# Substitutions in a nanobody against an archaeal protein tyrosine phosphatase

The binder covers an exposed strand of a protein tyrosine phosphatase from a Nitrososphaeria archaeon, together with the neighbouring loops and helices. This surface mixes aromatic and aliphatic side chains with several glutamates. The binder is a 113-residue nanobody, numbered sequentially rather than by an antibody scheme. All structures and outcomes here are computed, and none has been tested by experiment.

Target sequence: MRDRLRSSFYITSHVSPYKTSYKAIYIFNYKWKIEDKLSMSRAGELGRLIRGIMTDRPYNFSWFTEEIAASGRPVNKDQLEWLVKNGIKAIISLTEERLPSKFIEGLGIEYIHYPLIDHEEPSVEQLVELVNLIDQYLKMGKPVLIHCAAGLGRTGTLLASYLVLKKGFNANEAIREVRMKRPGSIEPCQENAVRLLEEYIKINRIK

Starting nanobody: DVQLQASGGGSVQAGGSLRLSCVASQNVSIFNQLGWYRQVPGSQRERVALIVKGADGYAGSVEGRFTISRDNAKNSIYLQMNNLKPEDSAVYYCRAYRGRSYWGQGTQVTVSS

Co-folded model of the target and the binder:
């Protein structure tokens, strides 16, 4: 009885090879055509809908701790205003270019531009400086946003470095914690930066 | 011991400019952080500009109007303040940090309407 039921499920989806090929090509072209229209003409309507959803907060925003948040690059002043309304008092921007001043002007935040080269591992010195900036903001009672382009590579590396320097994590624990909270964080070469930081602490007994 | 001497304050009409200077008794290059703060009576001291090794930063209230800089040869830190507003009126203090904070004595900025 059990085998007949499984055989029934196994057999039910066969279609002729020629029509299956045509259907598969048609479905692929239909999907491709939808994606193409989203990029050319219908992208305007869907893009405005997606941007409307995304305009209230930066891409990939989440709280990493009660006082440290992470995101991708903010794209307009409304997103900066959203950050302020949601308790962010400082922004550490890791992108190679500054955010436009018009996004930041007049807001009740502090904006630090600390550029890190995309897809490269930061130096131990850079990570220590950045973690000390984070720690300073927290001691001042200022929740801080860290961002890069997508909020994953450079941002994730800094979050892991914070855990190593300030929370007693080893490098592997820190990387795992960041990736658990923010999937896709930390590129393979950036893992090395966190490991070098751990080694530096052991040698120099950085508190 | 490090001493900081702030100067360049004064009175100016809204829309005007001032340049603050802060001369250190030692090389400014030895400090991890250099900054400018301001304080209005009855309020806490607020940071308006910061230099760290790889970066600079500003309060949103002065973004695009103020520029911090340093001159290592003159052991000096500067704050260029453009398009001044009455809200910028305060005592301005320079700060240098290396393990502890060193503060200038302050210089008054008054911006009238």
């Amino acid at each position: 009885m059990r085998d007949r039921l499984r055989s029934s499920f196994y057999i039910t989806s066969h279609v002729s090879p020629y029509k299956t090929s045509y259907k598969a090509i048609y479905i692929f072209n239909y999907k491709w055509k939808i994606e193409d229209k989203l990029s050319m003409s219908r992208a305007g309507e869907l893009g405005r809908l997606i941007r409307g959803i995304m305009t209230d907060r930066p891409y990939n925003f989440s709280w990493f701790t009660e006082e440290i948040a992470a995101s991708g690059r903010p794209v307009n002043k409304d997103q900066l205003e959203w950050l302020v309304k949601n308790g962010i008092k400082a922004i550490i921007s890791l992108t190679e270019e500054r955010l436009p001043s018009k996004f930041i002007e007049g807001l009740g935040i502090e904006y630090i531009h600390y550029p890190l080269i995309d897809h490269e591992e930061p130096s131990v010195e850079q990570l220590v400086e950045l973690v000390n900036l984070i720690d300073q903001y927290l001691k001042m009672g200022k929740p801080v946003l860290i961002h890069c382009a997508a909020g994953l590579g450079r941002t994730g590396t800094l979050l892991a470095s914070y855990l190593v320097l300030k929370k007693g994590f080893n490098a592997n624990e820190a990387i795992r914690e960041v990736r658990m909270k923010r999937p896709g964080s930390i590129e393979p070469c950036q893992e090395n930066a966190v490991r070098l930081l751990e080694e530096y602490i052991k040698i120099n007994r950085i508190k | 011991d490090v001493q900081l001497q702030a100067s360049g304050g004064g009175s100016v009409q809204a829309g005007g400019s001032l340049r603050l200077s802060c001369v250190a008794s030692q090389n400014v290059s030895i400090f991890n952080q250099l900054g400018w703060y301001r304080q209005v009576p009855g309020s806490q001291r607020e940071r308006v500009a910061l230099i760290v090794k790889g970066a600079d930063g500003y309060a949103g209230s002065v973004e695009g109007r103020f520029t911090i800089s340093r001159d290592n040869a003159k052991n000096s830190i500067y704050l260029q303040m453009n398009n001044l507003k009455p809200e910028d009126s305060a005592v301005y203090y320079c700060r240098a940090y290396r393990g502890r904070s060193y503060w200038g004595q302050g210089t008054q900025v008054t911006v009238s309407s």

In the starting model, binder residues Asp56 and Tyr58 in CDR2 and Gly60 in the framework form backbone hydrogen bonds along the target strand and the loop preceding it. Binder Arg47, Lys53 and Glu63 make salt bridges to target Glu110, Glu125 and Arg98, respectively. Each step alters the working design, meaning the best so far, and is compared with it.

## Step 1. Ala55Val and Gly57Glu

With Ala55Val and Gly57Glu in CDR2, the modelled interface deteriorates sharply. Ala55 originally rests against target Tyr114, while Gly57 grazes target Tyr111 and Ile112. The variant has no reliable binding pose, perhaps because larger side chains crowd the backbone pairing. The starting sequence remains the working design.

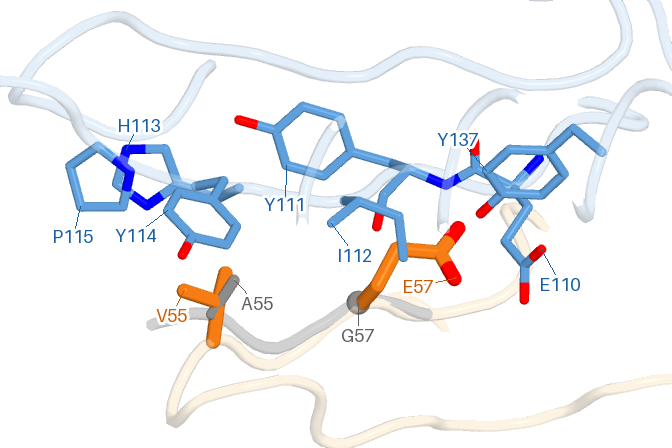
Ala55Val and Gly57Glu overlaid on the earlier pose near target Tyr111, Ile112 and Tyr114, with old side chains gray, new ones orange and target residues blue. In every panel, a dashed line is a polar contact in that particular model; the text follows the consensus of the predictions, so the two can differ.

## Step 2. Gln33Glu and Val52Ile

Gln33Glu in CDR1 together with Val52Ile in CDR2 is expected to help. Glu33 preserves the hydrogen bond to target Gln136. Ile52 still packs against target Tyr114 but gives up valine's contact with Leu133, and binder Lys53 stops packing against target Glu129. These contacts do not explain the gain. Both substitutions enter the working design.

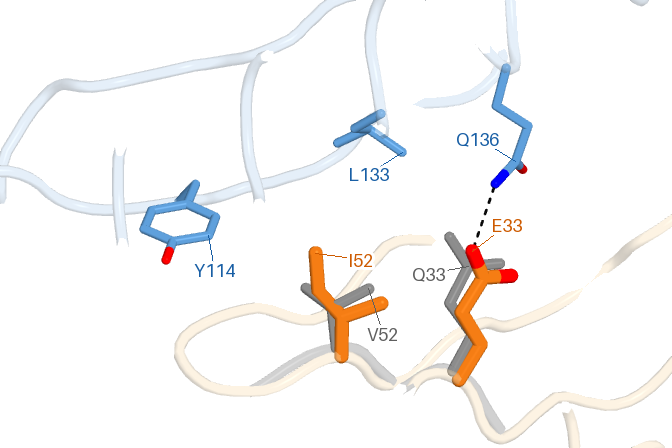
Gln33Glu and Val52Ile beside target Tyr114, Leu133 and Gln136.

## Step 3. Lys53Tyr and Gly57Asn

Pairing Lys53Tyr with Gly57Asn is expected to hurt badly. Tyrosine cannot reproduce the salt bridge from Lys53 to target Glu125, and asparagine adds bulk beside the target strand. Either could explain why the variant cannot be placed with confidence, and neither is kept.

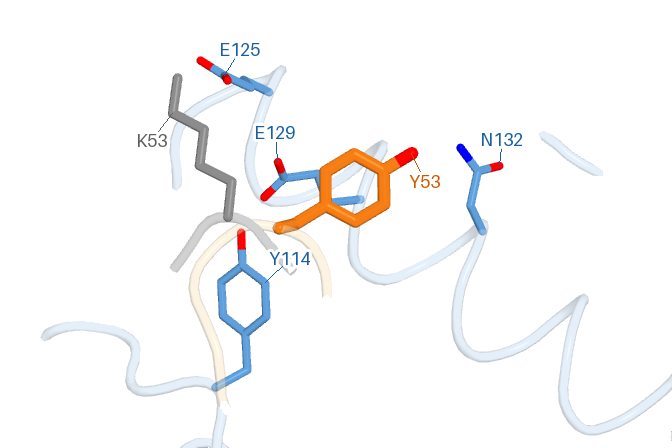
Lys53Tyr superimposed on the earlier pose, near target Tyr114, Glu125 and Glu129.

## Step 4. Gly54Asn, Gly57Ala and Tyr58Ala

Gly54Asn, Gly57Ala and Tyr58Ala cause a severe deterioration of the modelled interface. Beforehand, Gly54 lightly touches target His113 to Pro115, and Tyr58 pairs with the backbone of target Tyr111. No dependable pose remains. Alanine could make the same backbone bond, so altered CDR2 shape is a plausible cause. The working design is unchanged.

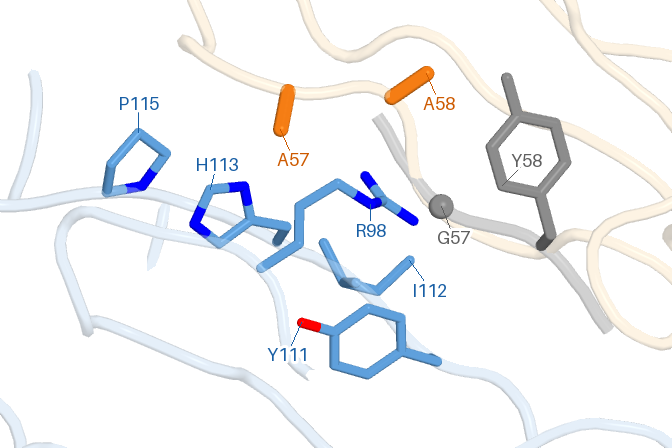
Gly57Ala and Tyr58Ala laid onto the earlier pose alongside target Tyr111, Ile112 and His113.

## Step 5. Asn32Asp and Arg100Gln

The modelled interface improves with Asn32Asp in CDR1 and Arg100Gln in CDR3. Neither position has a stable target contact before or after, so direct interactions offer no explanation. Both changes make the binder's net charge more negative, though whether this matters is unknown. The pair is carried forward.

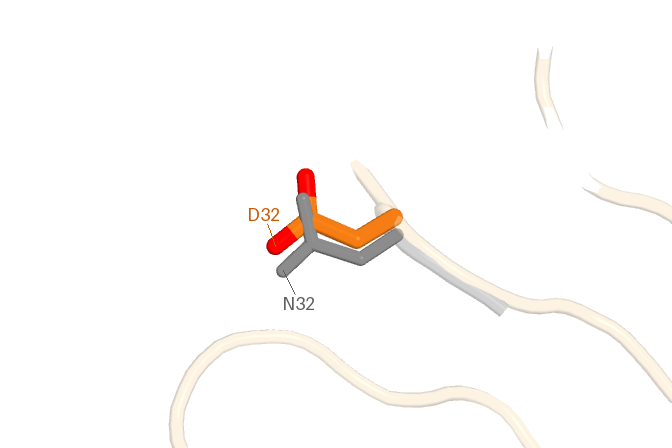
Asn32Asp, with no target residue close enough to be drawn.

## Step 6. Gly57Pro, Tyr58His and Ala59Met

Gly57Pro, Tyr58His and Ala59Met are expected to hurt greatly. This stretch runs along target Ile109 to Ile112, with Ala59 just brushing Ile109 and Glu110, and the variant has no trustworthy pose. Proline restricts backbone geometry and methionine needs more room than alanine, so either might disturb the pairing. All three are discarded.

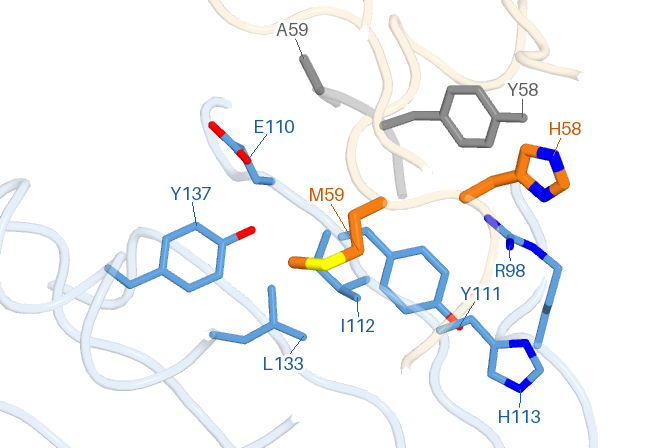
Tyr58His and Ala59Met overlaid on the earlier pose near target Glu110, Tyr111 and Ile112.

## Step 7. Asp56Glu and Tyr58Ser

After Asp56Glu and Tyr58Ser, the modelled interface deteriorates markedly. Asp56 forms a salt bridge to target Arg98 and a backbone bond to His113, while Tyr58 pairs with target Tyr111. The variant's placement is too uncertain to assign contacts. Glutamate conserves the charge, making loss of the aromatic ring the more drastic chemical change. Neither substitution is retained.

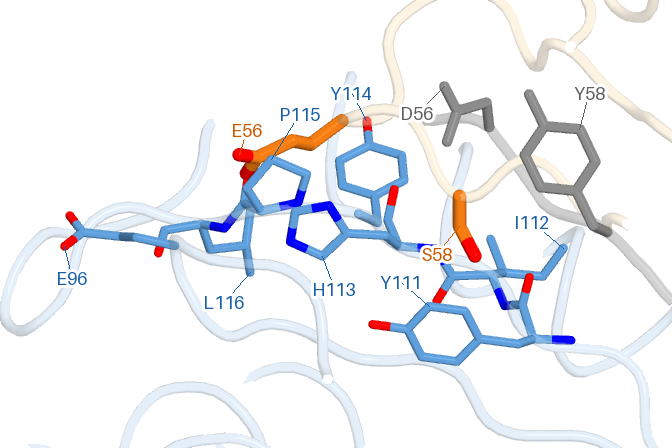
Asp56Glu and Tyr58Ser superimposed on the earlier pose, beside target Tyr111 to Pro115.

## Step 8. Gly54His, Ala55Gly and Asp56Glu

Combining Gly54His, Ala55Gly and Asp56Glu is expected to help. Where glycine made only glancing contacts, His54 hydrogen-bonds to target Tyr114 and Glu129, adds a backbone hydrogen bond with Glu129, and packs against Tyr114, Glu125 and Gln126. Its ring can both donate and accept hydrogen bonds, which suits this partly aromatic, partly acidic site. Binder Ile52 and Lys53 also gain contacts with target Glu129.

Gly55 loses alanine's packing against target Tyr114, and Glu56 keeps the backbone bond to target His113 but loses the salt bridge to Arg98. The histidine network plausibly outweighs these losses, although its contribution is not isolated. All three join the working design. Glu56 is tolerated here, which casts suspicion on Tyr58Ser in step 7.

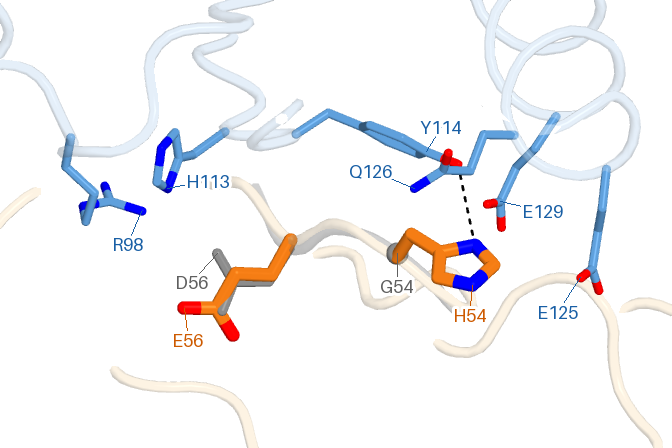
Gly54His and Asp56Glu with target Arg98, His113, Tyr114, Glu125, Gln126 and Glu129.

## Step 9. His54Tyr and Gly57Ser

His54Tyr with Gly57Ser is expected to hurt substantially. Tyr54 retains histidine's packing and backbone bond, but trades the side-chain hydrogen bonds to target Tyr114 and Glu129 for one to Glu125. Ser57 gains a hydrogen bond to target Glu110 and packs against Ile112. The added contacts may be offset by strain or by the altered network at position 54. The variant is set aside.

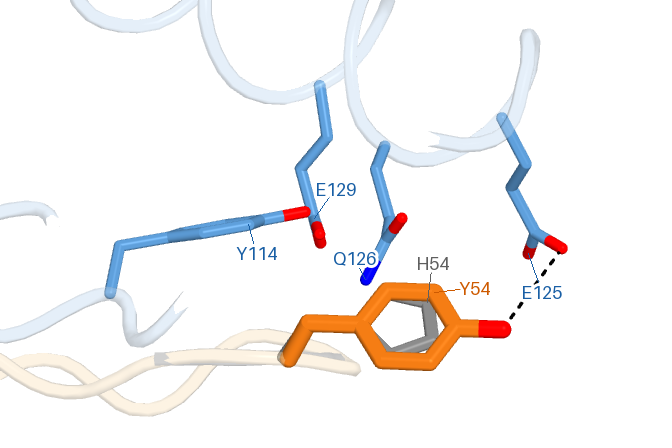
His54Tyr among target Tyr114, Glu125, Gln126 and Glu129.

## Step 10. His54Leu and Glu56Thr

The modelled interface deteriorates steeply under His54Leu and Glu56Thr, and no convincing pose emerges. Leucine cannot supply histidine's side-chain hydrogen bonds to target Tyr114 and Glu129, while branched threonine might disturb the backbone bond to target His113. The working design keeps His54 and Glu56.

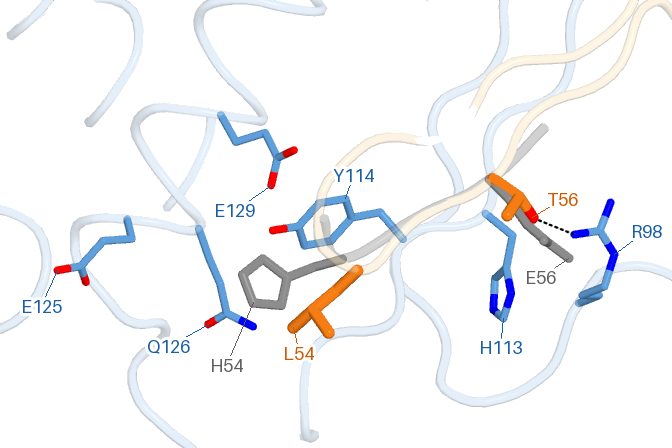
His54Leu and Glu56Thr near target His113, Tyr114, Glu125 and Glu129.

## Step 11. Leu50Val and Ile52Lys

Leu50Val and Ile52Lys, both in CDR2, are expected to hurt considerably. The shorter Val50 still grazes target Ile112 but no longer reaches Leu133. Lys52 packs against target Glu129 without forming a salt bridge and loses isoleucine's contact with Tyr114. Binder His54 also loses its backbone bond with target Glu129. Poorer hydrophobic coverage is a likely cause, and both changes are dropped.

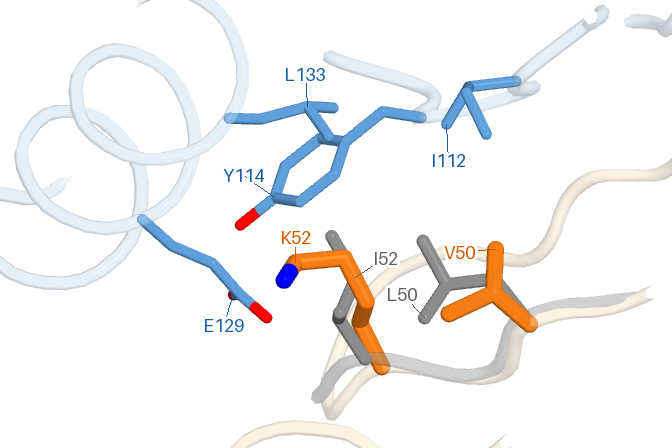
Leu50Val and Ile52Lys facing target Ile112, Tyr114, Glu129 and Leu133.

## Step 12. Asp32Ala and Gly55Arg

Asp32Ala and Gly55Arg bring a large deterioration in the modelled interface. In the working design, Asp32 only skims target Glu129, and Gly55 lies beside target His113 and Tyr114. The variant cannot be positioned reliably. Arginine may be too large for this turn, although an effect of Ala32 cannot be excluded. Neither is adopted.

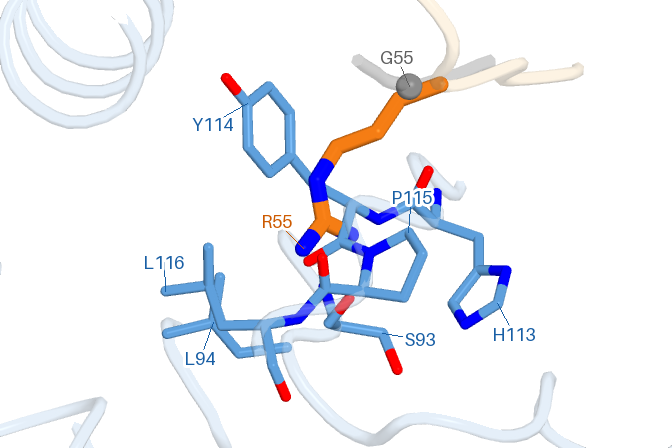
Gly55Arg laid onto the earlier pose near target His113, Tyr114 and Pro115.

## Step 13. Gly55Ala and Gly57Tyr

Introducing Gly55Ala and Gly57Tyr is expected to hurt severely. Both glycines lie lightly against the target between Tyr111 and Tyr114, and replacing them leaves no credible pose. Alanine occupied position 55 in earlier working designs, albeit without His54, so the bulky Tyr57 is the stronger suspect. Both glycines stay.

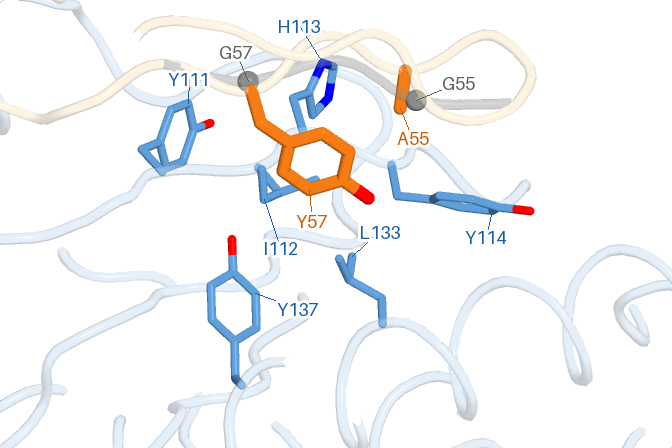
Gly55Ala and Gly57Tyr overlaid on the earlier pose, with target Tyr111 to Tyr114, Leu133 and Tyr137.

## Step 14. Leu50Phe and Gly57Ser

With Leu50Phe and Gly57Ser, the modelled interface deteriorates greatly. Phe50 packs against target Leu133, which leucine hardly reached, and Ser57 packs against target Ile112 and hydrogen-bonds to the Tyr111 backbone. However, binder His54 loses its side-chain hydrogen bonds to target Tyr114 and Glu129 and its packing against Glu125. The extra bulk may shift CDR2 enough to loosen that network. The pair is not carried forward.

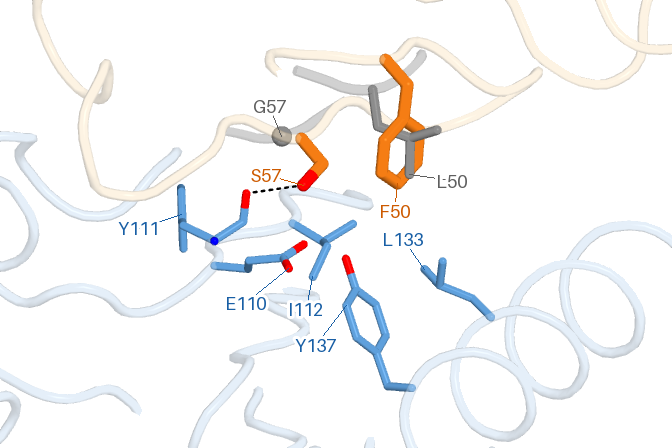
Leu50Phe and Gly57Ser beside target Tyr111, Ile112 and Leu133.

## Step 15. Glu33Leu, His54Lys and Tyr58Glu

Glu33Leu, His54Lys and Tyr58Glu together are expected to hurt heavily, and the binder's placement becomes uncertain. Leucine cannot maintain the hydrogen bond to target Gln136, and Glu58 removes the aromatic ring from the segment paired with target Tyr111. Lysine complements the nearby target glutamates in charge but lacks histidine's flat ring. The effects cannot be separated, and the working design stands.

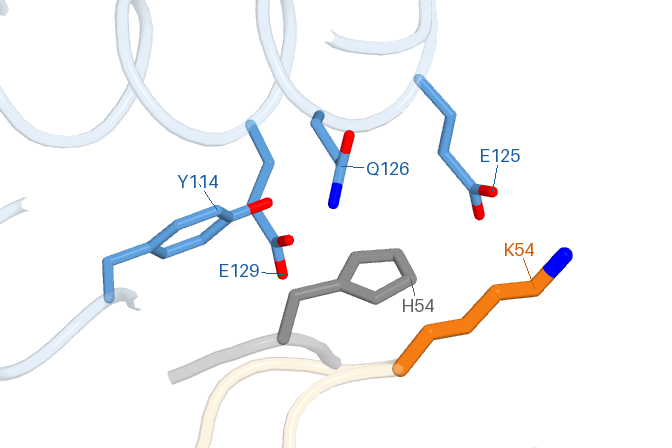
His54Lys superimposed on the earlier pose among target Tyr114, Glu125, Gln126 and Glu129.

## Step 16. Lys53Leu, Glu56Asp and Tyr58Phe

Following Lys53Leu, Glu56Asp and Tyr58Phe, the modelled interface deteriorates drastically, leaving no well-defined pose. Aspartate previously supported the backbone bond to target His113, so suspicion falls more on the other two. Leu53 cannot form the salt bridge to target Glu125, and Phe58 lacks a hydroxyl that might stabilize the binder itself. None is kept.

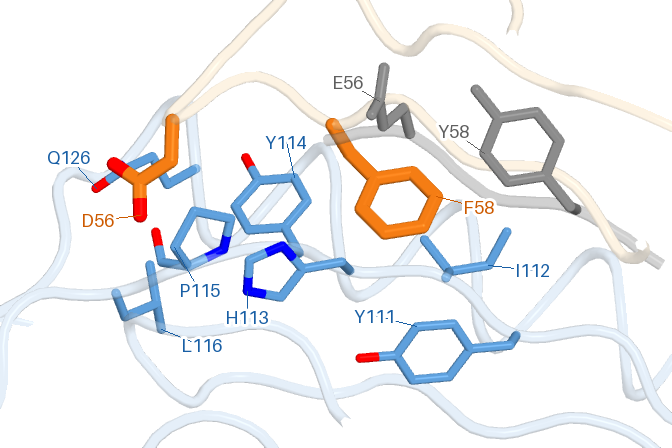
Glu56Asp and Tyr58Phe laid onto the earlier pose along target Tyr111 to Leu116.

## The final design

The best design is the one from step 8, which carries Asn32Asp, Gln33Glu, Val52Ile, Gly54His, Ala55Gly, Asp56Glu and Arg100Gln. Its interface is predicted with confidence and is much improved over the starting model.

Final nanobody: DVQLQASGGGSVQAGGSLRLSCVASQNVSIFDELGWYRQVPGSQRERVALIIKHGEGYAGSVEGRFTISRDNAKNSIYLQMNNLKPEDSAVYYCRAYRGQSYWGQGTQVTVSS

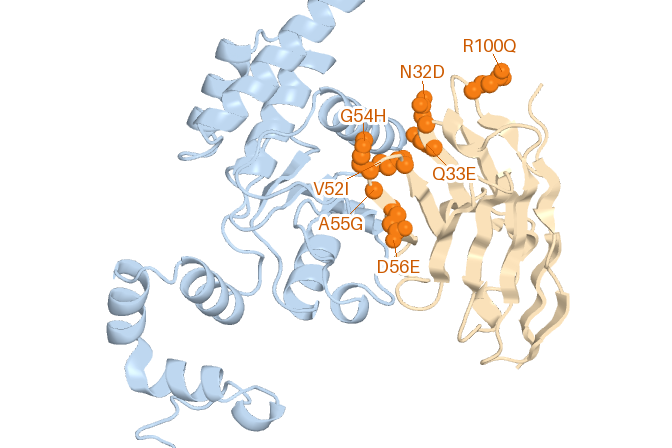
The whole final complex, with the target pale blue, the binder pale orange and side chains that differ from the start as orange spheres.

## What the predictions favor

The predictions favor a binder that pairs its backbone with the target, with positions 56 and 58 bonding to target His113 and Tyr111, and Gly60 to target Gly106 and Ile109. Within this segment they favor an acidic residue at 56, glycine at 57 and tyrosine at 58. Every variant replacing Gly57 or Tyr58 fares far worse, although each also carries other substitutions.

Around target Tyr114, Glu125 and Glu129, the preferred arrangement is a branched hydrophobic residue at binder position 52, lysine at 53, histidine at 54 and a very small residue at 55, with leucine nearby at 50. Elsewhere, binder Glu33 hydrogen-bonds to target Gln136, binder Arg47 engages target Glu110 and Tyr137, and binder Glu63 pairs with target Arg98 and hydrogen-bonds to Ser101.

The models argue against bulk at binder positions 55 and 57, removal of the charge at 53, and new contacts gained at the expense of the His54 hydrogen bonds.